The target is the DUF4625 domain-containing protein from Carboxylicivirga sediminis, or possibly one domain of it: MTNPLYPGASAPFTIKAKRLEDGSITAVTNMKSIEAICIHKHTGTEIKKFFYDPTGETKEGYVNFHVPVDKMSITATMSEAETDALEEGTYDMMVVLRYYDARFEGGVRTAKYKALWFTIKKK
The starting binder is a minibinder of 66 residues: MKITEEERDEIIDEILSNPKLKEEFGEYISDDQIAFGPDSNKSAIIDKAKDGDYYLDYEVEMTLNQ

Co-folded model of the target and the binder:
């Protein structure tokens, strides 16, 4: 259920996109883009933002995801210093998936997910 | 494992209680429910009245590996 994140721990995380039709994992290069935003729940403060674009474009204010060679996931890390600096409370990892869908204007659909949440406790 | 009804209601309350989450994700909430995808502990559920236009093609799996 909940995942406590311990201050000062390195916190790597991985994102995969799974097709609802058949449950298969799809290559992240099939997406238009993927964003993740770590948000402090009760204040709405954006702690850190991550971005992936298969064409290699970047986004101001965002850190790029790492893409393993198989392209079946994207990864990022919150460092020891970053986790140690977090205030107490609950944090939401919100993911924005943009993917190609002809039903939508411009051929792209945006889907937003609360993909994970974690808690910080001090002592 | 799939989200229980109680967990779904908690997620809805969590989104509605945060102005920034509500602004970004409120469009997935209709009437007394929100739309989350299955198999994610943060999945959205599409209201049954939205005849396929709101069904997602993907869900997101996210893991924290500390």

The site on the target is a sheet edged by loops. One strand runs from Ala11 to Arg19, a second covers Asp92 to Tyr99, and a third covers Arg109 to Trp117. Its surface is mixed. Phe13, Ile15, Met93, Val95, Leu97 and Leu116 offer nonpolar patches, while Lys16, Lys18, Lys112, Lys114, Arg103 and Arg109 bring positive charge. The starting binder lays its last strand, Tyr58 to Leu64, along the target's first strand, and its second helix sits near the target's Lys112. Both the structures and the binding changes described here are computed, not measured, so experiments could tell a different story.

Each round tries one or more swaps on the running best, which at first is the starting binder. Try to guess each answer before reading on.

Round 1: what does p.Asn18Asp + p.Tyr58Pro do? In the binder, Asn18 sits in a loop and its side chain hydrogen-bonds to the backbone of the target's Lys41. Tyr58, at the start of the last strand, lies against the target's Arg19, Thr26, Met31, Leu97 and Tyr99, and its backbone bonds to Tyr113.
Result: The pair is expected to be a weaker binder, so the running best stays. The model settles on no reliable pose, leaving no new contacts to read. Proline lacks the aromatic ring and suits a strand poorly, which may be part of the cause, but the two swaps are not separated.

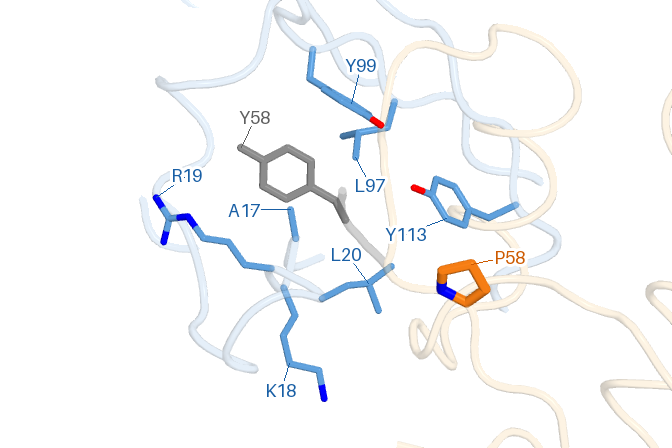
Close-up of p.Tyr58Pro, with the binder's old side chain in gray, the new one in orange, and the target's Ala17, Lys18, Arg19, Leu20, Leu97, Tyr99 and Tyr113 in blue. Here and below, any dashes link polar atoms that lie close in one sampled model; the discussion ignores those that don't recur across predictions.

Round 2: can the last strand manage with a much smaller side chain, in p.Asp53Glu + p.Met62Ala? The binder's Asp53 has no steady contact with the target. Met62 reaches the target's Phe13, Ile15, Met93, Ala115 and Leu116.
Result: Computed binding is essentially unchanged, and the running best is kept. Ala62 still meets the target's Ala115 and Leu116, while Glu53 finds no steady partner. The pose moves a little, and the binder's Asp57 gains a salt bridge with the target's Arg109. Alanine is small but still nonpolar, which probably helps it pass here.

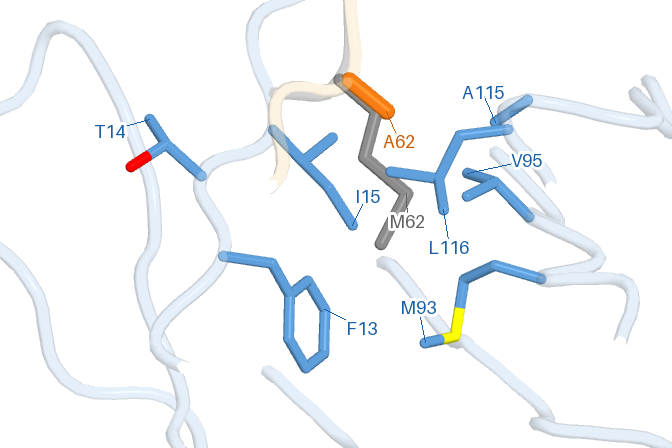
Close-up of p.Met62Ala, with the target's Phe13, Thr14, Ile15, Met93, Val95, Ala115 and Leu116.

Round 3: what if the same strand position takes a charge, in p.Asn18Asp + p.Met62Glu? The old contacts are those already described: Asn18 with the backbone of the target's Lys41, and Met62 with the nonpolar group around Phe13 and Met93.
Result: The predicted effect is negative, and the running best does not change. Again there is no trustworthy pose to inspect. A charged glutamate likely sits badly among nonpolar target residues, though Asn18Asp is present too and could share the blame.

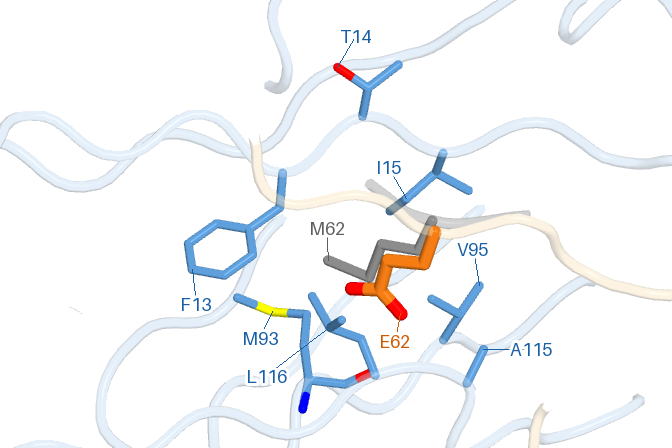
Close-up of p.Met62Glu, with the target's Phe13, Thr14, Ile15, Met93, Val95, Ala115 and Leu116.

Round 4: how does p.Glu59Val + p.Asn65Gln fare? The binder's Glu59 pairs with the target's Lys18 through both backbone and a salt bridge, and also lies against Leu20. Asn65, just past the strand, pairs backbone to backbone with the target's Pro12.
Result: This is a poorer predicted binder, and it is set aside. The model gives no dependable pose. Valine cannot form the salt bridge with the target's Lys18, a plausible reason for the loss, but the contribution of Asn65Gln remains unknown.

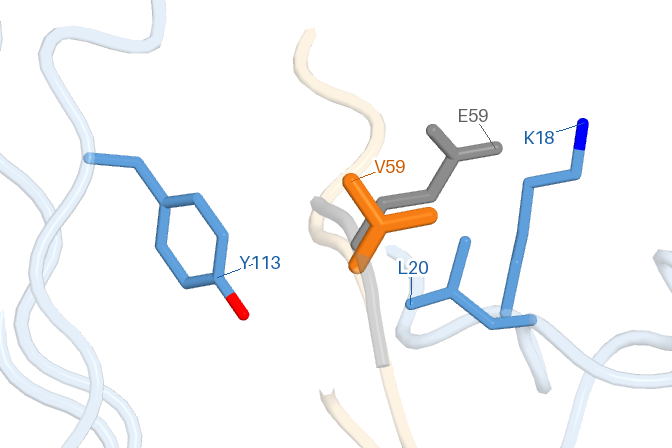
Close-up of p.Glu59Val, with the target's Lys18, Leu20 and Tyr113.

Round 5: does p.Ser40Ala matter? The binder's Ser40 is in a loop and holds no steady contact with the target.
Result: The modelled interaction stays about as strong as before, so the running best stands. Ala40 has no steady contact either. The pose shifts, and the binder's Gln66 loses its contacts with the target's Tyr6, apparently at little predicted cost.

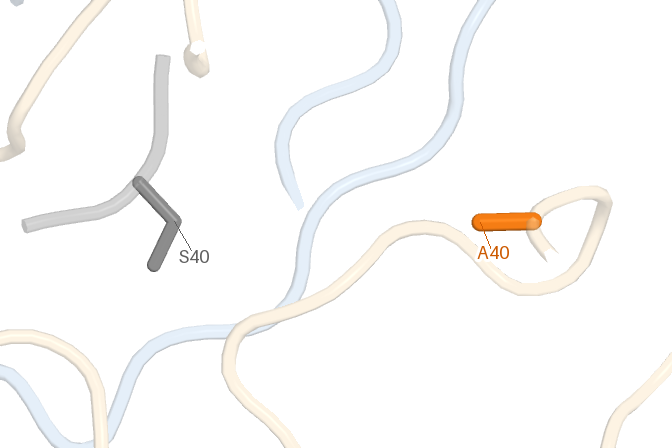
Close-up of p.Ser40Ala, where no target residue is close enough to be drawn.

Round 6: is a longer acid acceptable in p.Asp57Glu? The binder's Asp57, in the loop before the last strand, pairs by backbone with the target's Leu20 and Tyr99, lies against Tyr99, and forms a salt bridge with Arg103. The target's Asp101, of like charge, is nearby.
Result: No real difference is predicted, and the swap is not carried forward. Glu57 keeps the backbone bonds and the packing on Tyr99, but its salt bridge now goes to the target's Arg19. Keeping the negative charge probably explains why the exchange is tolerated.

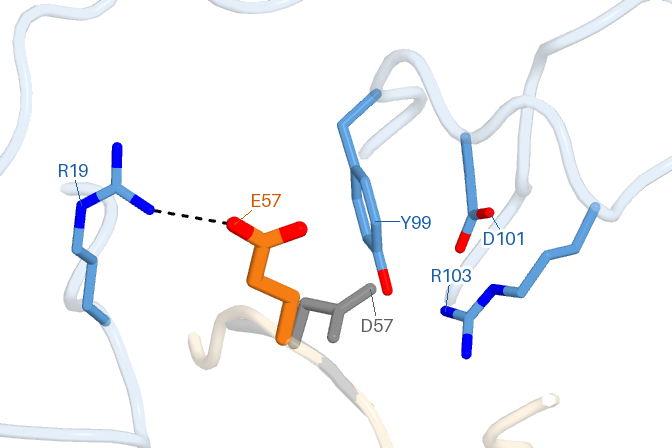
Close-up of p.Asp57Glu, with the target's Arg19, Tyr99, Asp101 and Arg103.

Round 7: can a large aromatic find a partner through p.Lys42Trp? The binder's Lys42, on its second strand, makes no steady contact with the target.
Result: Computed binding neither rises nor falls noticeably, and the running best remains. Trp42 touches nothing steadily. Size offers little, it seems, where the side chain does not meet the target.

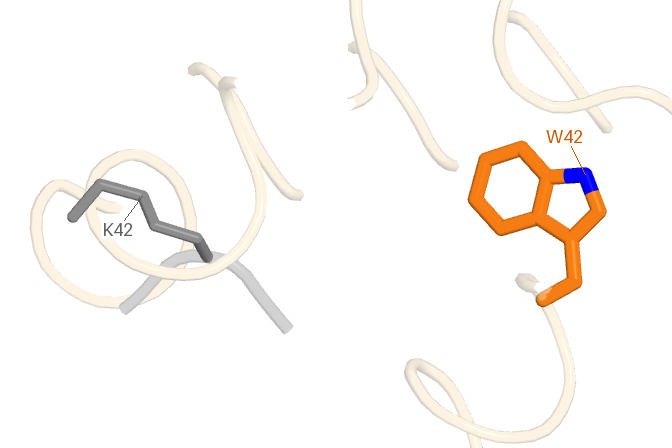
Close-up of p.Lys42Trp, where no target residue is close enough to be drawn.

Round 8: what does the second helix lose with p.Phe25Leu? The binder's Phe25 lies against the target's Met94 and Lys112.
Result: The prediction is level with the running best, which is kept. Leu25 loses both steady contacts, while the binder's Val60 picks up the target's Leu97 as the pose shifts. That new nonpolar contact may offset some of the loss.

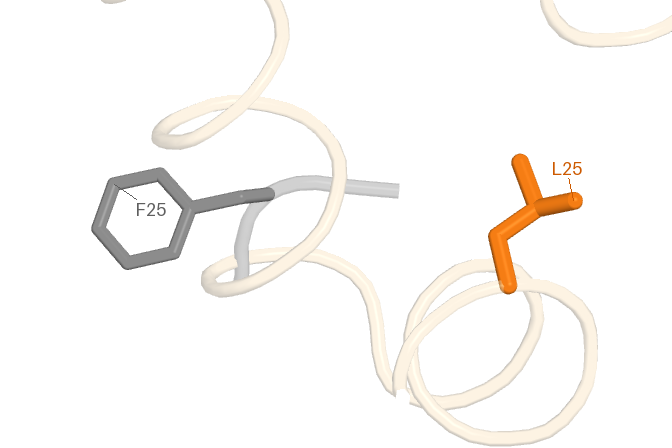
Close-up of p.Phe25Leu, where no target residue is close enough to be drawn.

Round 9: does removing a charge from the first helix, by p.Glu10Asn, have any effect? The binder's Glu10 has no steady contact with the target.
Result: Little changes in the predicted binding, and the swap is dropped. Asn10 is equally uninvolved. As in the previous round, the pose moves and Val60 reaches the target's Leu97, so that contact alone does not guarantee a gain.

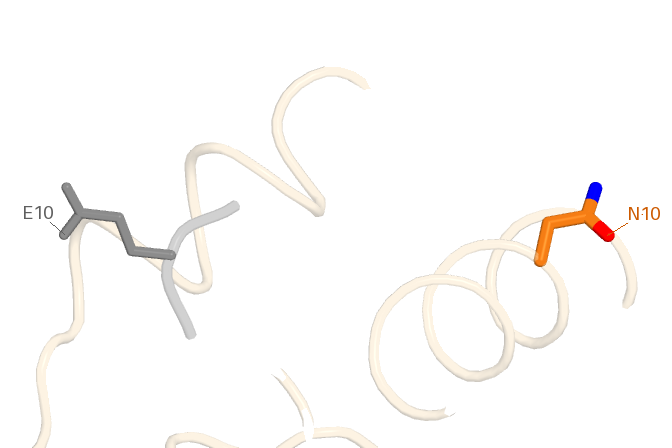
Close-up of p.Glu10Asn, where no target residue is close enough to be drawn.

Round 10: what follows from p.Glu14Asp + p.Val60Ile? On the first helix, the binder's Glu14 lies against the target's Lys41 and forms a salt bridge with Lys114, with Asp92 of like charge close by. On the last strand, Val60 packs on Val95 and Tyr113.
Result: The pair is expected to be a stronger binder and becomes the running best. Asp14 has no steady contact, but Ile60 now meets the target's Ile15, Ala17, Val95, Leu97, Tyr113 and Ala115. The larger nonpolar side chain is a likely contributor, although no round tests either swap alone.

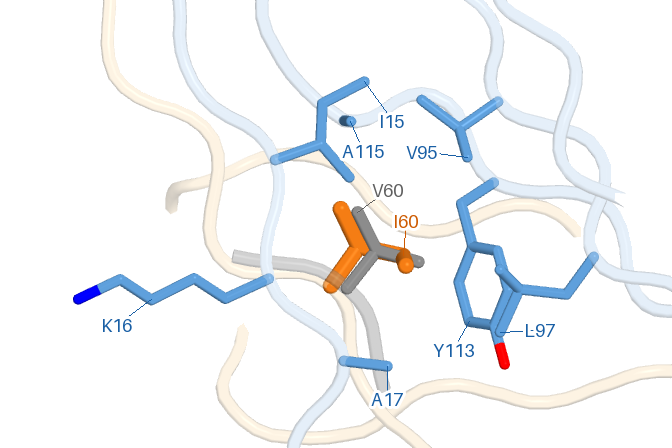
Close-up of p.Val60Ile, with the target's Ile15, Lys16, Ala17, Val95, Leu97, Tyr113 and Ala115.

Round 11: should an acid facing an arginine be given up, as in p.Asp47Gln? The binder's Asp47, on its second strand, lies against the target's Phe104 and forms a salt bridge with Arg109.
Result: Computed binding goes up, and Gln47 joins the running best. Its side chain hydrogen-bonds to the target's Arg109 and to the backbone of Thr110, and it also packs on Phe104, Arg109 and Ala111. The longer, uncharged but polar side chain probably makes up for the lost salt bridge with this wider set of contacts.

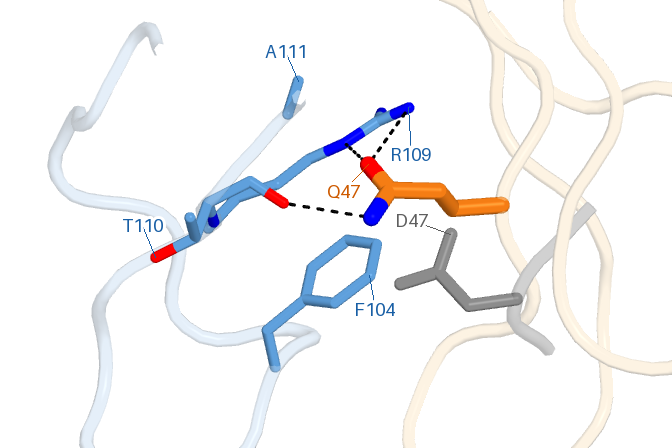
Close-up of p.Asp47Gln, with the target's Phe104, Arg109, Thr110 and Ala111.

Round 12: what do p.Glu27Gln + p.Tyr28Ser do to the second helix? The binder's Glu27 has only slight contact with the target's Lys41 and Lys114, while Tyr28 packs on Lys114.
Result: The modelled interaction gets weaker, and the running best is retained. Neither new residue keeps a steady contact. Elsewhere, the binder's Ile45 loses its backbone bond to the target's Arg109 and its packing on Tyr113. Losing the aromatic ring and a negative charge may both hurt, but their shares cannot be told apart.

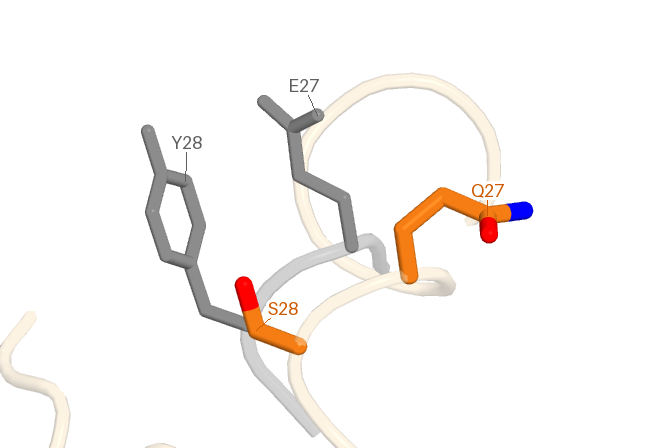
Close-up of p.Glu27Gln + p.Tyr28Ser, where no target residue is close enough to be drawn.

Round 13: can a small neutral residue replace the loop acid, in p.Asp57Ser? In the running best, the binder's Asp57 pairs by backbone with the target's Leu20, hydrogen-bonds to and packs on Tyr99, and forms salt bridges with Arg103 and Arg109.
Result: A much weaker binder is predicted, so Asp57 stays. Ser57 keeps the Leu20 pairing and the Tyr99 packing but loses both salt bridges. Since glutamate is tolerated here and serine is not, the negative charge is probably what matters.

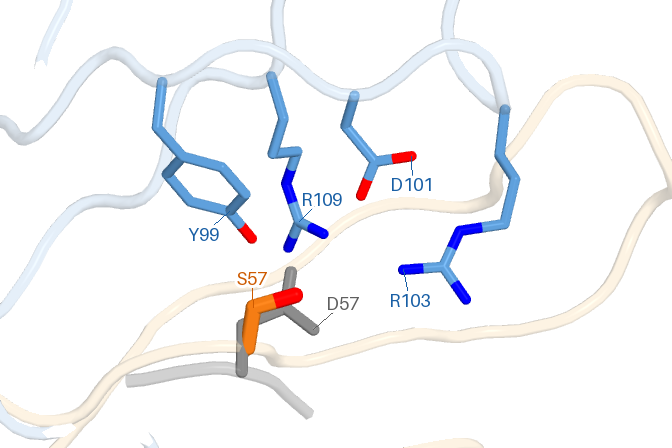
Close-up of p.Asp57Ser, with the target's Tyr99, Asp101, Arg103 and Arg109.

Round 14: what happens with p.Glu24Arg + p.Tyr55Ser? On the second helix, the binder's Glu24 lightly meets the target's Met1, Lys114 and Trp117. On the third strand, Tyr55 packs on Arg103, and its backbone bonds to Arg109.
Result: The predicted effect is strongly negative, and both swaps are rejected. Arg24 only grazes the target's Arg103; Ser55 keeps the backbone bond but not the packing. Placing a positive charge near this basic surface is a likely problem, yet the lost tyrosine could matter as much.

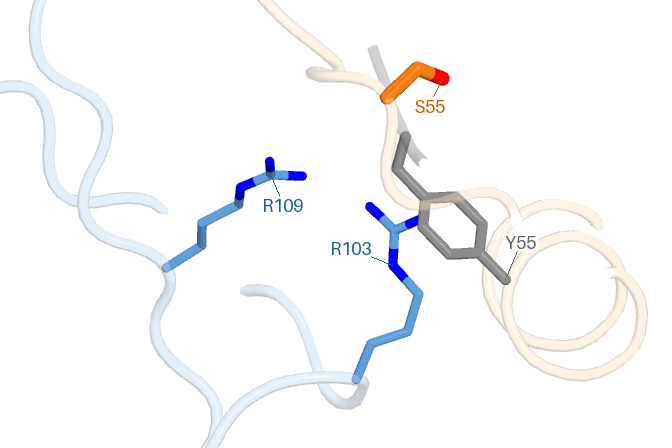
Close-up of p.Tyr55Ser, with the target's Arg103 and Arg109.

Round 15: do larger side chains help in p.Glu23Tyr + p.Ala49Gln? The binder's Glu23, on the second helix, has a slight contact with the target's Trp117. Ala49, on the second strand, packs on Arg103 and Phe104.
Result: Together they make a far poorer predicted binder, and the running best holds. Tyr23 has no steady contact, and Gln49 keeps only Phe104. The binder's Ile45 again loses its backbone bond to Arg109. These contacts do not show which swap does the damage.

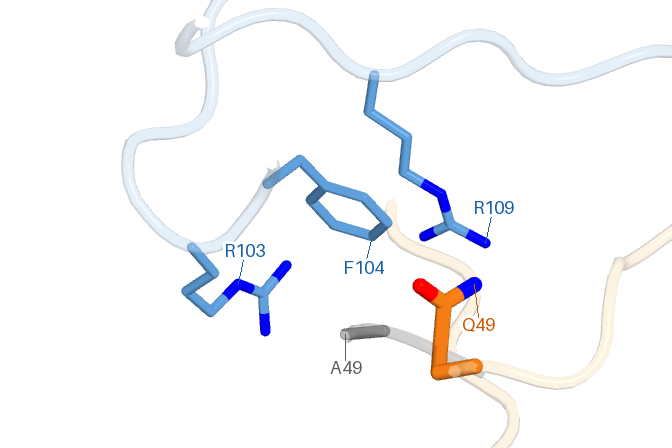
Close-up of p.Ala49Gln, with the target's Arg103, Phe104 and Arg109.

Round 16: is the start of the second helix a good place for an aromatic, as in p.Lys20Tyr? The binder's Lys20 makes only slight contact with the target's Met1.
Result: Computed binding goes down sharply, and Lys20 is kept. Tyr20 finds no steady partner. Although the binder's Glu61 gains a salt bridge with the target's Lys18, Tyr28 loses Lys114 and Ile45 loses its bond to Arg109. Nothing at position 20 itself explains so large a drop.

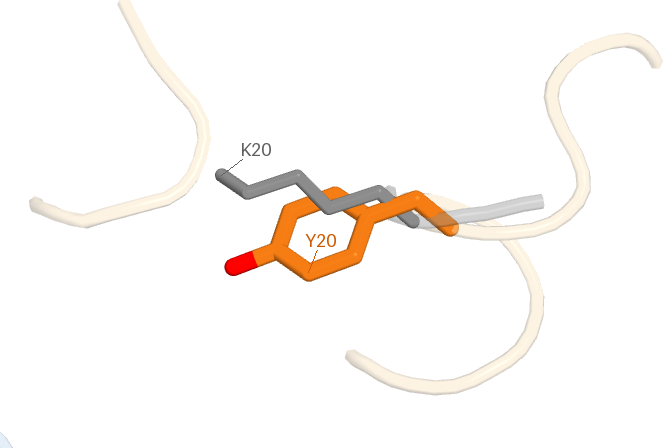
Close-up of p.Lys20Tyr, where no target residue is close enough to be drawn.

Round 17: what does trimming a nonpolar side chain do, in p.Ile45Val? The binder's Ile45, on the second strand, bonds through its backbone to the target's Arg109 and packs on Tyr113.
Result: This is a better predicted binder and the new running best. Val45 keeps both contacts and adds Ala111. The binder's Tyr28 also gains a hydrogen bond to the target's Asp92 and packing on Met94, while Asn41 loses its bond to Asn3. A slightly smaller nonpolar residue may simply fit better here.

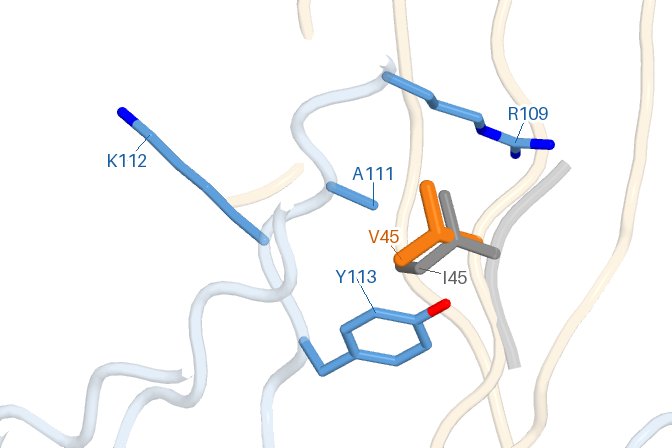
Close-up of p.Ile45Val, with the target's Arg109, Ala111, Lys112 and Tyr113.

That last running best is the overall best. It carries p.Glu14Asp + p.Ile45Val + p.Asp47Gln + p.Val60Ile and is expected to bind far more strongly than the starting design: MKITEEERDEIIDDILSNPKLKEEFGEYISDDQIAFGPDSNKSAVIQKAKDGDYYLDYEIEMTLNQ

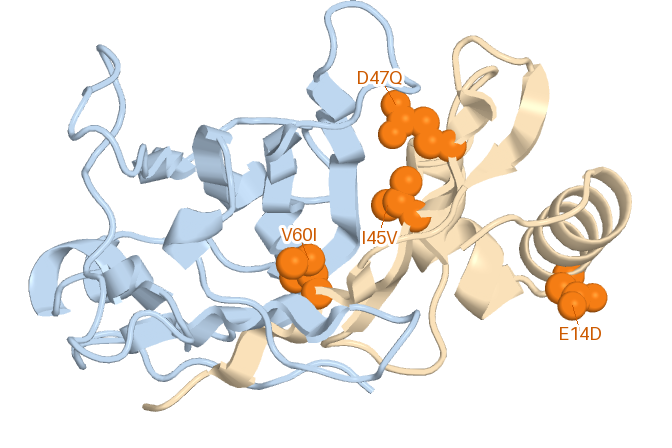
The whole final complex, with the target in pale blue, the binder in pale orange, and the side chains that differ from the start as orange spheres.

What, then, does this target want from a binder? The predictions favor a last strand, binder residues 59 to 65, that pairs by backbone with the target's Lys18, Lys16, Thr14 and Pro12. Between those pairings, positions 60, 62 and 64 need nonpolar side chains for the patch around Phe13, Ile15, Val95 and Leu116. Isoleucine at 60 looks promising, though it is tested only alongside Glu14Asp. At 62, alanine passes, while glutamate appears in a losing pair. Tyr58 and Glu59 fill their places well in the final model, and the pairs that replace them do worse.

Position 57 gives the clearest lesson: keep an acid near the target's arginines, since glutamate holds level and serine alone costs a great deal. On the second strand, the predictions favor a compact nonpolar residue at 45 and glutamine at 47, where reaching both Arg109 and the backbone of Thr110 seems worth more than a charge.

On the second helix, acids at 24 and 27 suit the target's Lys114 and Lys41, and Tyr28 spans Asp92, Met94 and Lys114. The evidence there comes from paired swaps, so it is suggestive only. Avoid charge in the nonpolar patch, proline at 58, and added positive charge facing the basic surface, remembering that each of these was also tried only in a pair. Leave Lys20 alone, even though its contacts do not say why. Finally, expect little from swaps like those at 10, 40 and 42, where the side chain never meets the target.